Biochemist: The target is a DUF4258 domain-containing protein from Ectothiorhodospiraceae, possibly just one domain of it, and the binder is an antibody Fv, numbered sequentially along each chain.

Target: MTKDGIGHPLGRGDATRLIHELARNADVTRIFSGHARQRMVERQVHADWVDQVLREGHVDQVRQENGSWRYRVVHVDPWGRTAVVTAIPDPLHLVIVTVTRSE

Starting Fv: VH: QVQLVESGGGVVQPGRSLRLSCAASGFTFSDHKMHWVRQAPGKGLEWVAVILYDGSVKYYTDSVKGRFTISRDNSKNTLYLQMNTLRAEDTAVYYCARYDDDDDDDDSYGMDVWGKGTTVTVSS VL: DIQMTQSPSSLSASVGDRVTITCRASQSVFFLLNWYQQKPGKAPKLLIYAATSLQSGVPSRFSGSGSGTDFTLTISSLQPEDFATYYCQQRLPVPFTFGGGTKVEIK

Here is the predicted structure of the unmutated complex.
């Protein structure tokens, strides 16, 4: 029973590049989980910062959680480190599972 | 030196089984995804299956699902393909291939090392 | 499944010619496309990965271009050792489909 889904897991390099390309593609829908939105409000993380992480960050962790593969993208700026945990259910959707920021 | 050597091919009747082996040497076998790719006589390449480093994830092309099983034994540096319920259309040269996905480099390659192949012929 | 359509299926060329081979995916595979070379009786050899990146040890006369659905392999000045069959392969969704191949022959 073959699926037309992405052959997870991607290596960190492939995942990094794919996420950069998905972040720049107007046809790709970003889906923020309720948890991610709550964390962004609590920590005052702007969507622009999440966008920057997705466009310019690097995947530093690949792990399977609840039967789906997750890719943690990290980006360091002069004020801190932002991490965005993503999932890629198909080539048209990029799910933002959670966001963390530390200074 | 990096090497993959396939074995276990042969001539069998339809409905029978064969087990292919692929012996790896010269690299850390457990660091690599491994693939089987086949090529029917006079035809192009067909991707068959892949197995993740630790054997936890396996994917197959549709025509072999339920009949073929990819497996690996990292303690023996060996990749396997168990082929059950063989059909005439399974007749091919079977290659094993190493996927170069080493995280140390940030780059992702492809199937960079191939064996020479082992021939499977399924005929009545 | 993604279908990978190569054009042409065969071509004849002389040493020194520029050769262009195309590969079209039935849906976007982004950059996750590789090119392989196969000589008769031999296993395939990886030439290009990630659509445009040259594998170590591959001569610089080989280049890859394209993204999404349309990809091109170019040999800038064909050499005697380049007469072979060339395959593209996408690596985004399973199954990881190959194209049908392009045979490059001596004119």
């Amino acid at each position: 029973m073959t699926k037309d889904g992405i052959g997870h897991p991607l290596g960190r390099g492939d995942a990094t590049r794919l996420i950069h390309e998905l972040a720049r593609n107007a046809d790709v829908t970003r889906i923020f989980s309720g948890h991610a939105r709550q964390r962004m409000v609590e920590r005052q993380v702007h969507a622009d910062w999440v966008d920057q992480v997705l466009r310019e960050g690097h995947v530093d962790q690949v792990r399977q959680e609840n039967g789906s593969w997750r890719y943690r993208v990290v980006h360091v700026d002069p004020w801190g480190r932002t991490a965005v945990v993503t999932a890629i259910p198909d080539p048209l959707h990029l799910v933002i599972v959670t966001v963390t920021r530390s200074e | 030196q990096v090497q993959l050597v396939e074995s276990g091919g042969g001539v069998v009747q339809p409905g029978r089984s064969l087990r292919l082996s692929c012996a790896a040497s010269g690299f850390t076998f457990s660091d690599h995804k491994m693939h089987w790719v086949r090529q029917a006589p006079g035809k192009g390449l067909e991707w068959v299956a892949v197995i993740l480093y630790d054997g936890s994830v396996k994917y197959y092309t549709d025509s072999v699902k339920g009949r073929f099983t990819i497996s690996r034994d990292n303690s023996k540096n060996t990749l396997y393909l168990q082929m059950n319920t063989l059909r005439a259309e399974d007749t091919a040269v079977y290659y094993c291939a190493r996927y170069d996905d080493d995280d140390d480099d940030d780059d992702s390659y492809g199937m960079d090392v191939w064996g020479k192949g082992t021939t499977v012929t399924v005929s009545s | 499944d993604i279908q990978m359509t190569q054009s042409p299926s065969s071509l004849s060329a002389s040493v020194g010619d520029r050769v262009t081979i195309t590969c079209r995916a039935s849906q976007s595979v982004f950059f996750l496309l590789n090119w392989y070379q196969q000589k008769p009786g031999k296993a395939p050899k990886l030439l290009i990965y990630a659509a445009t990146s040259l594998q170590s040890g591959v001569p610089s006369r080989f280049s890859g271009s394209g993204s999404g659905t349309d990809f091109t392999l170019t040999i800038s000045s064909l050499q005697p050792e380049d007469f072979a069959t060339y395959y593209c392969q996408q690596r985004l969704p399973v199954p990881f489909t190959f194209g049908g191949g392009t045979k490059v022959e001596i004119k």

Where is the site?

Structural biologist: It spans the target's loop from K3 to G11, the following helix from R12 to L22, and nearby H58, V59, W69 and P91. Every structure and verdict here comes from computation, with no affinity measured. Each candidate is compared with the template, the best design so far.

Biochemist: Take heavy L52G, in CDR-H2. The leucine rests against target P9.

Structural biologist: Predicted affinity decreases sharply, and no reliable pose emerges. Glycine probably leaves the proline ring uncovered and loosens the CDR. We keep the starting template.

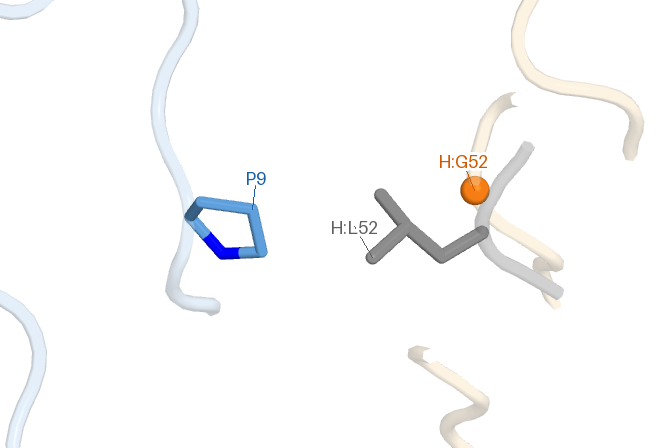
Heavy L52G near target P9, with the old side chain gray, the new one orange and target residues blue. The close-ups each come from a single predicted structure, whose polar contacts are dashed; some don't hold up in repeat predictions, and the text doesn't count them.

Biochemist: What about light F31K? That CDR-L1 ring lies against target D14, R17, L18 and E21.

Structural biologist: It is expected to hurt badly, and the Fv cannot be placed with confidence. Despite the nearby acids, lysine seems a poor substitute for a broad ring on this helix.

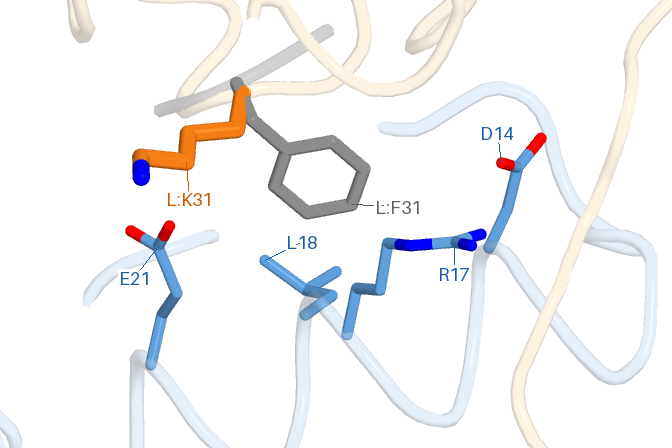
Light F31K with target D14, R17, L18 and E21.

Biochemist: Heavy D103, in CDR-H3, leans on target R12 and forms a salt bridge with it. What does D103W do?

Structural biologist: The candidate is inferior by the score. Tryptophan only grazes R12, and heavy D106 takes over the salt bridge, apparently without making up the loss.

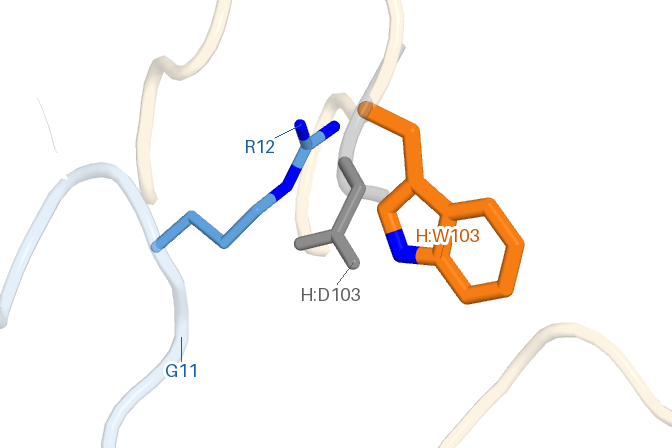
Heavy D103W with target G11 and R12.

Biochemist: And heavy V57P+D103F+S108E? V57 brushes target H8, P9 and W69, D103 pairs with R12, and S108 hydrogen-bonds to D14.

Structural biologist: The modelled interface deteriorates severely, leaving no dependable pose. Proline may strain CDR-H2, and phenylalanine cannot form a salt bridge, but no mutation can be singled out.

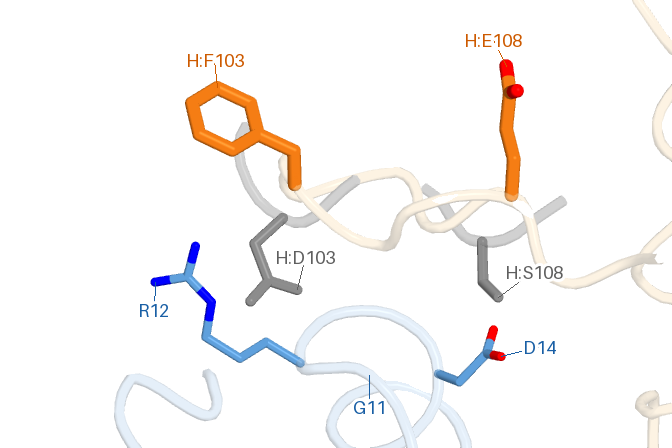
Heavy S108E+D103F with target G11, R12 and D14.

Biochemist: Light P95, in CDR-L3, has no stable contact with the target. How does P95K fare?

Structural biologist: It is far inferior by the score, with an uncertain pose. Contacts don't explain this; the proline may shape the loop for its neighbours.

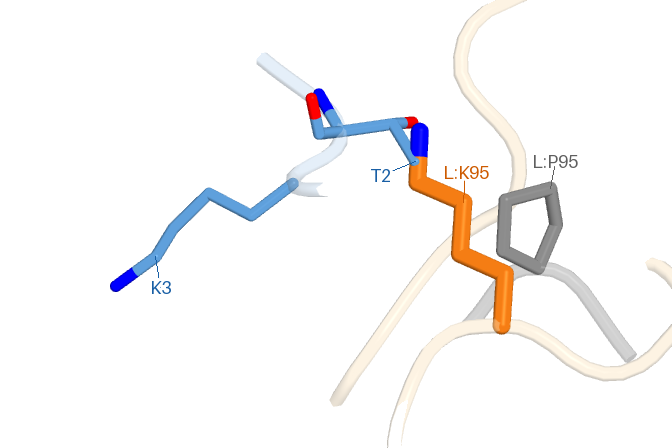
Light P95K, laid onto the template's pose, near target T2 and K3.

Biochemist: Back at the ring on the target helix, what about light F31I?

Structural biologist: Predicted affinity decreases steeply, and no pose is trustworthy. Isoleucine is hydrophobic too, so the flat aromatic face is probably what matters.

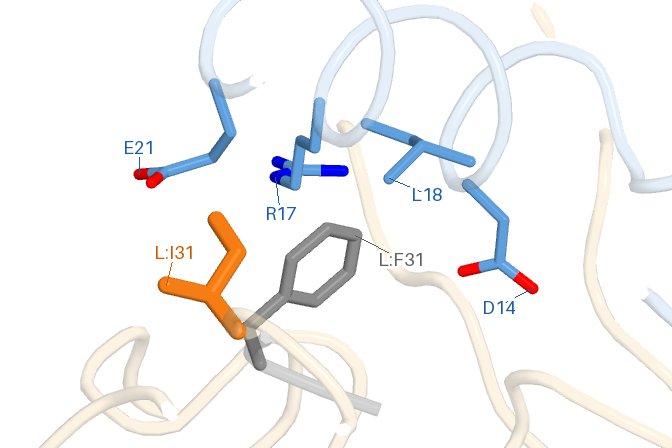
Light F31I with target D14, R17, L18 and E21.

Biochemist: And light P95V, swapping that non-contacting proline for a small hydrophobic residue?

Structural biologist: This is expected to hurt greatly, with no settled pose. Valine is similar in size but lacks the ring that restrains the backbone.

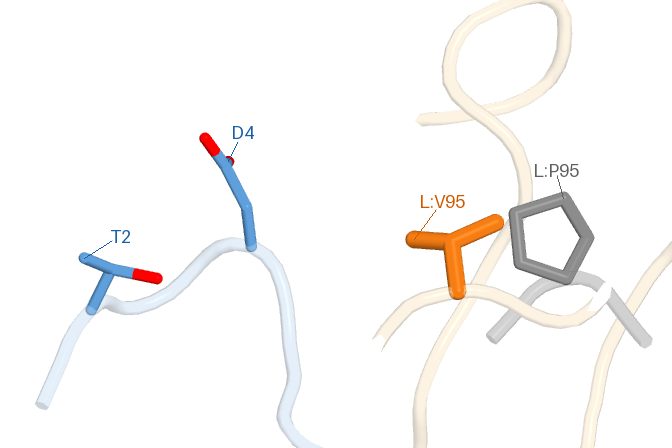
Light P95V near target T2 and D4.

Biochemist: Light L92, in CDR-L3, touches target I6 and P91, and its backbone hydrogen-bonds to that of G7. What of L92V?

Structural biologist: The modelled interface deteriorates drastically, and the placement becomes unreliable. Valine, shorter and branched near the backbone, may fall short of that hydrophobic patch.

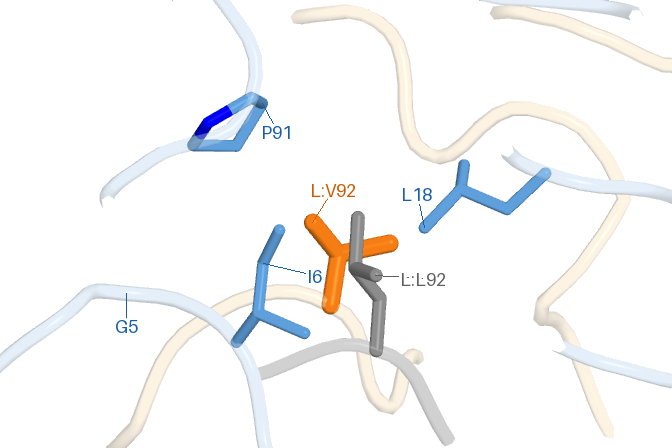
Light L92V with target G5, I6, L18 and P91.

Biochemist: How about a polar residue for the CDR-L3 proline, light P95N?

Structural biologist: Predicted affinity again decreases heavily, without a credible pose. Charged, hydrophobic and polar replacements fare alike, which points to a structural role for proline.

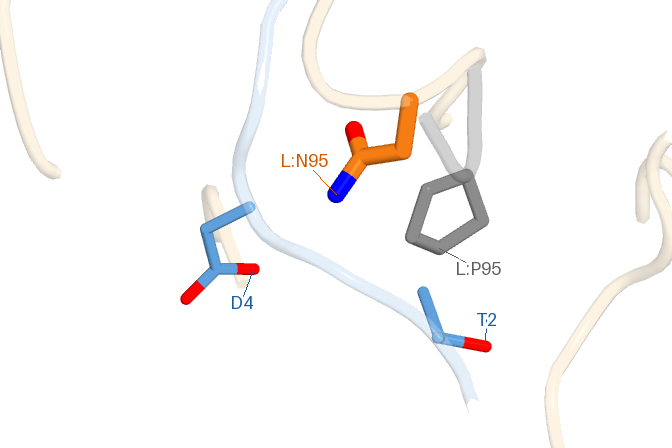
Light P95N, laid onto the template's pose, near target T2 and D4.

Biochemist: Consider heavy L52F+D106G with light V94D. L52 covers target P9, D106 has no lasting contact, and V94 shares a backbone hydrogen bond with target G5.

Structural biologist: The combination is much inferior by the score and yields no convincing pose. Crowding at P9, a floppier CDR-H3 or an acid near target D4 could each contribute. The starting design is still the template.

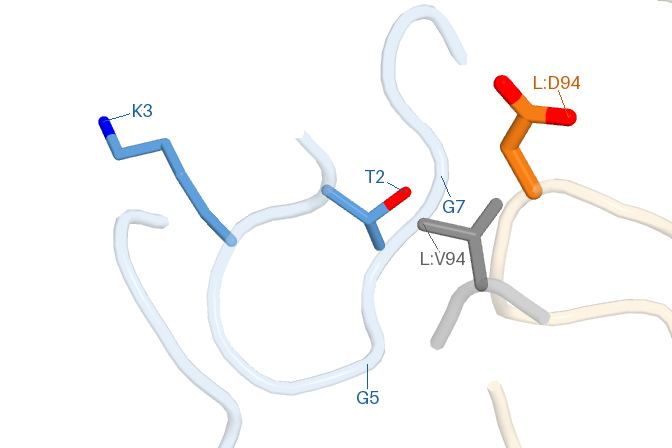
Light V94D with target T2, K3, G5 and G7.

Biochemist: What about light V94Y alone, at that backbone link to target G5?

Structural biologist: The modelled interface improves, so this becomes the template. Tyrosine lies against target G7, while light F96 loses its contact there. Glycine leaves the backbone exposed, which probably suits a flat ring.

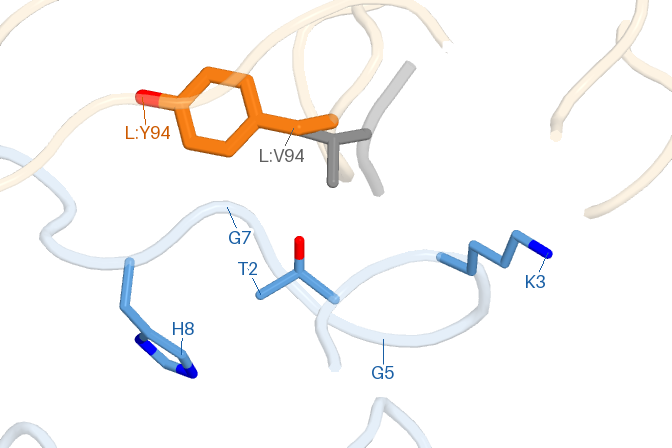
Light V94Y with target T2, K3, G5, G7 and H8.

Biochemist: Light F30, in CDR-L1, sits on target L18, L22 and P91. What happens with F30I?

Structural biologist: It is expected to hurt a great deal. Isoleucine merely skims L18, E21 and P91, suggesting the patch needs a larger side chain. Heavy D62 gains a salt bridge to target K3, but heavy K33 loses its packing on P9, and heavy S108 its hydrogen bond to D14.

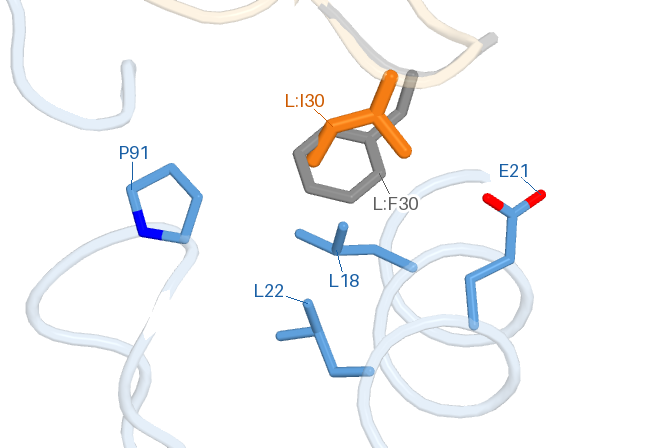
Light F30I with target L18, E21, L22 and P91.

Biochemist: And heavy D104E? That CDR-H3 aspartate makes no consistent contact.

Structural biologist: Predicted affinity is essentially unchanged, so the template stays. Glutamate reaches target R12, but an exposed salt bridge in an already acidic loop may add little.

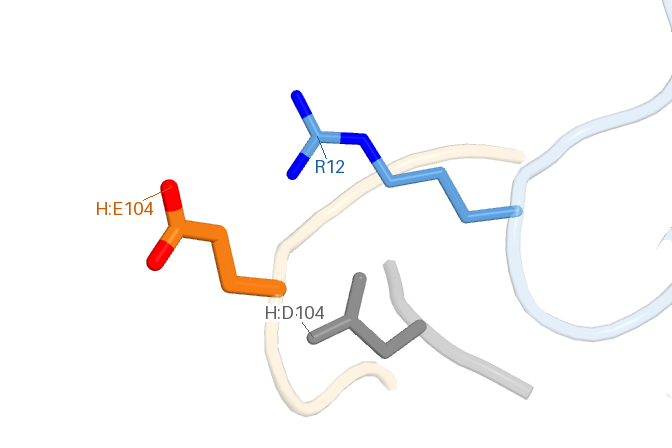
Heavy D104E near target R12, with the old binder laid onto the new pose.

Biochemist: Light P93, in CDR-L3, only brushes target K3, G5, I6 and G7. What does P93F do?

Structural biologist: Predicted affinity increases greatly, and the mutation joins V94Y in the template. The ring settles against target D4, G5, I6 and P91, plausibly filling space that proline leaves empty. Light Y94 gains a backbone hydrogen bond to G5, while heavy L52 and D103 gain packing on target W69 and R12, respectively.

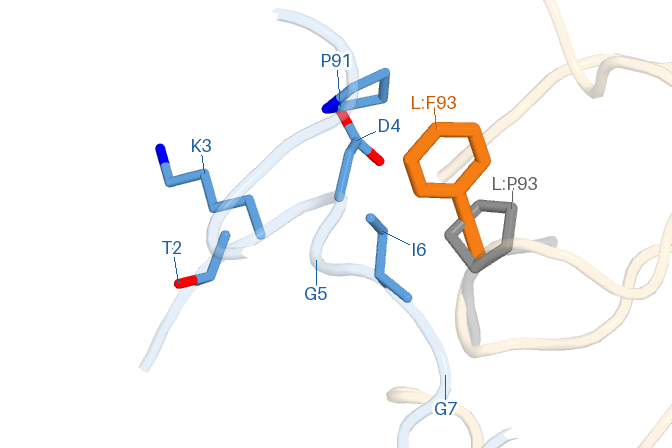
Light P93F with target residues T2 to G7 and P91.

Biochemist: Now heavy D107L+Y109P with light L32F. Neither CDR-H3 residue has a steady contact, while L32, in CDR-L1, touches target D14.

Structural biologist: This candidate is superior by the score, and all three mutations enter the template. L107 lies against target R17, F32 spans L10, D14 and L18, and P109 stays out of regular contact. Heavy L52, D101 and D103 lose their packing on W69, G11 and R12, respectively. Fuller coverage of the helix may outweigh that, though the credit cannot be divided.

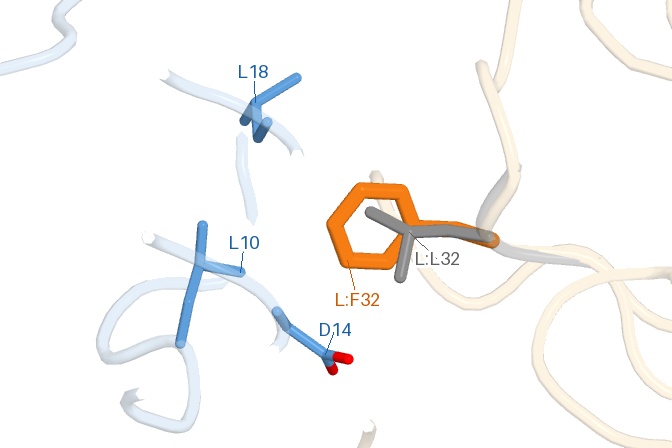
Light L32F with target L10, D14 and L18.

Biochemist: Heavy S108 hydrogen-bonds to target D14 through both backbone and side chain. What about S108A?

Structural biologist: It is expected to make little difference, and we keep serine. Alanine retains the backbone bond, so the hydroxyl looks dispensable.

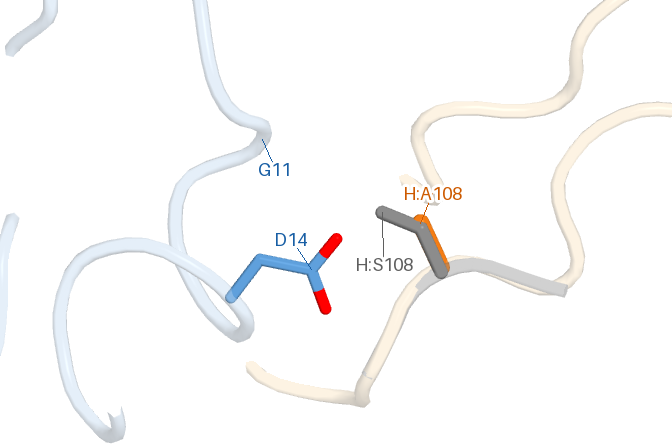
Heavy S108A with target G11 and D14.

Biochemist: And heavy K33H with light F93M+Y94V? K33, in CDR-H1, touches target P9 and hydrogen-bonds to its backbone. F93 covers G5, I6 and P91, and Y94 bonds to G5 and lies on G7.

Structural biologist: The score is about level, so the template stands. Histidine loses P9, but methionine covers the same patch as the ring, and valine keeps the backbone bond. Heavy Y59 and light F96 move onto G7, and Y59 hydrogen-bonds to the backbone of target H8, which may compensate.

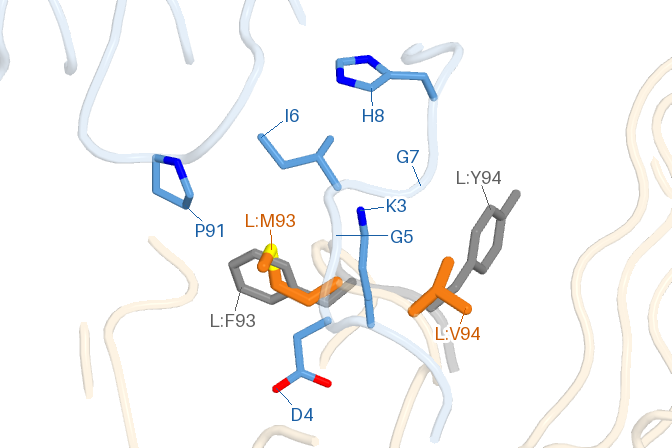
Light F93M+Y94V with target residues K3 to H8 and P91.

Biochemist: What about heavy L52I+D101S+S108D? L52 rests on target P9, D101 in CDR-H3 grazes G11, and S108 bonds to D14.

Structural biologist: The modelled interface holds roughly steady, and the template is unchanged. Isoleucine packs on target W69 instead, and serine still grazes G11. D108 keeps the backbone bond despite putting a like charge beside D14, so an acid seems tolerable there in this combination.

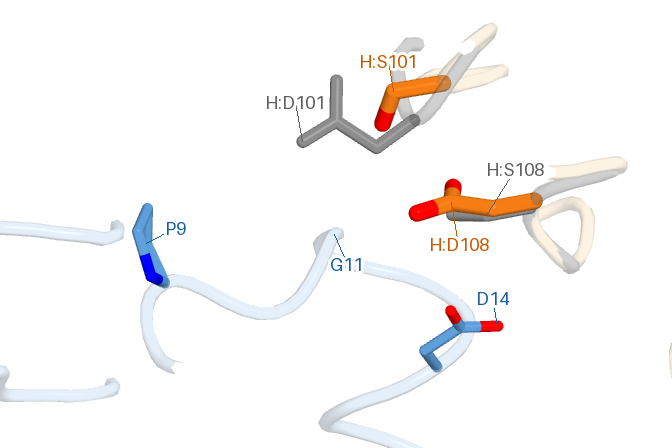
Heavy S108D+D101S with target P9, G11 and D14.

Biochemist: Which design is best overall?

Structural biologist: The one carrying heavy D107L+Y109P and light L32F+P93F+V94Y. Its predicted interface is confident, and it is far superior to the start by the score.

Final Fv: VH: QVQLVESGGGVVQPGRSLRLSCAASGFTFSDHKMHWVRQAPGKGLEWVAVILYDGSVKYYTDSVKGRFTISRDNSKNTLYLQMNTLRAEDTAVYYCARYDDDDDDDLSPGMDVWGKGTTVTVSS VL: DIQMTQSPSSLSASVGDRVTITCRASQSVFFFLNWYQQKPGKAPKLLIYAATSLQSGVPSRFSGSGSGTDFTLTISSLQPEDFATYYCQQRLFYPFTFGGGTKVEIK

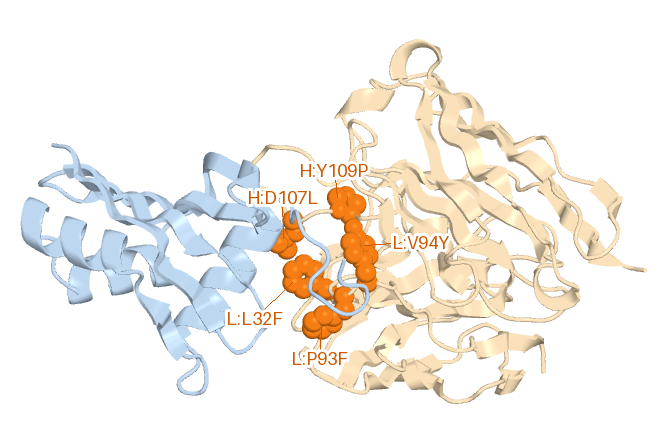
The whole final complex, with the target pale blue, the binder pale orange and side chains that differ from the start as orange spheres.

Biochemist: So what does this target want from a binder?

Structural biologist: The predictions favor broad hydrophobic coverage, mostly from the light chain. Keep aromatic rings at light 30 and 31, over the target helix and P91. Light F32 and heavy L107 extend that cover, though they are only seen together, and light R91 pairs with target D14.

Along the target's glycine-rich loop, the models favor leucine at light 92, a large hydrophobic residue at 93, tyrosine at 94 and proline at 95, with backbone hydrogen bonds to G5 and G7. Tyrosine's advantage may depend on its neighbours. On the heavy chain, they favor an aliphatic side chain at 52, near target P9, and aspartate over tryptophan at 103, near R12.

Avoid shrinking light F30, F31 or L92, stripping heavy L52 to glycine, or replacing light P95. An extra salt bridge to target R12 and the hydroxyl of heavy S108 are predicted to matter little.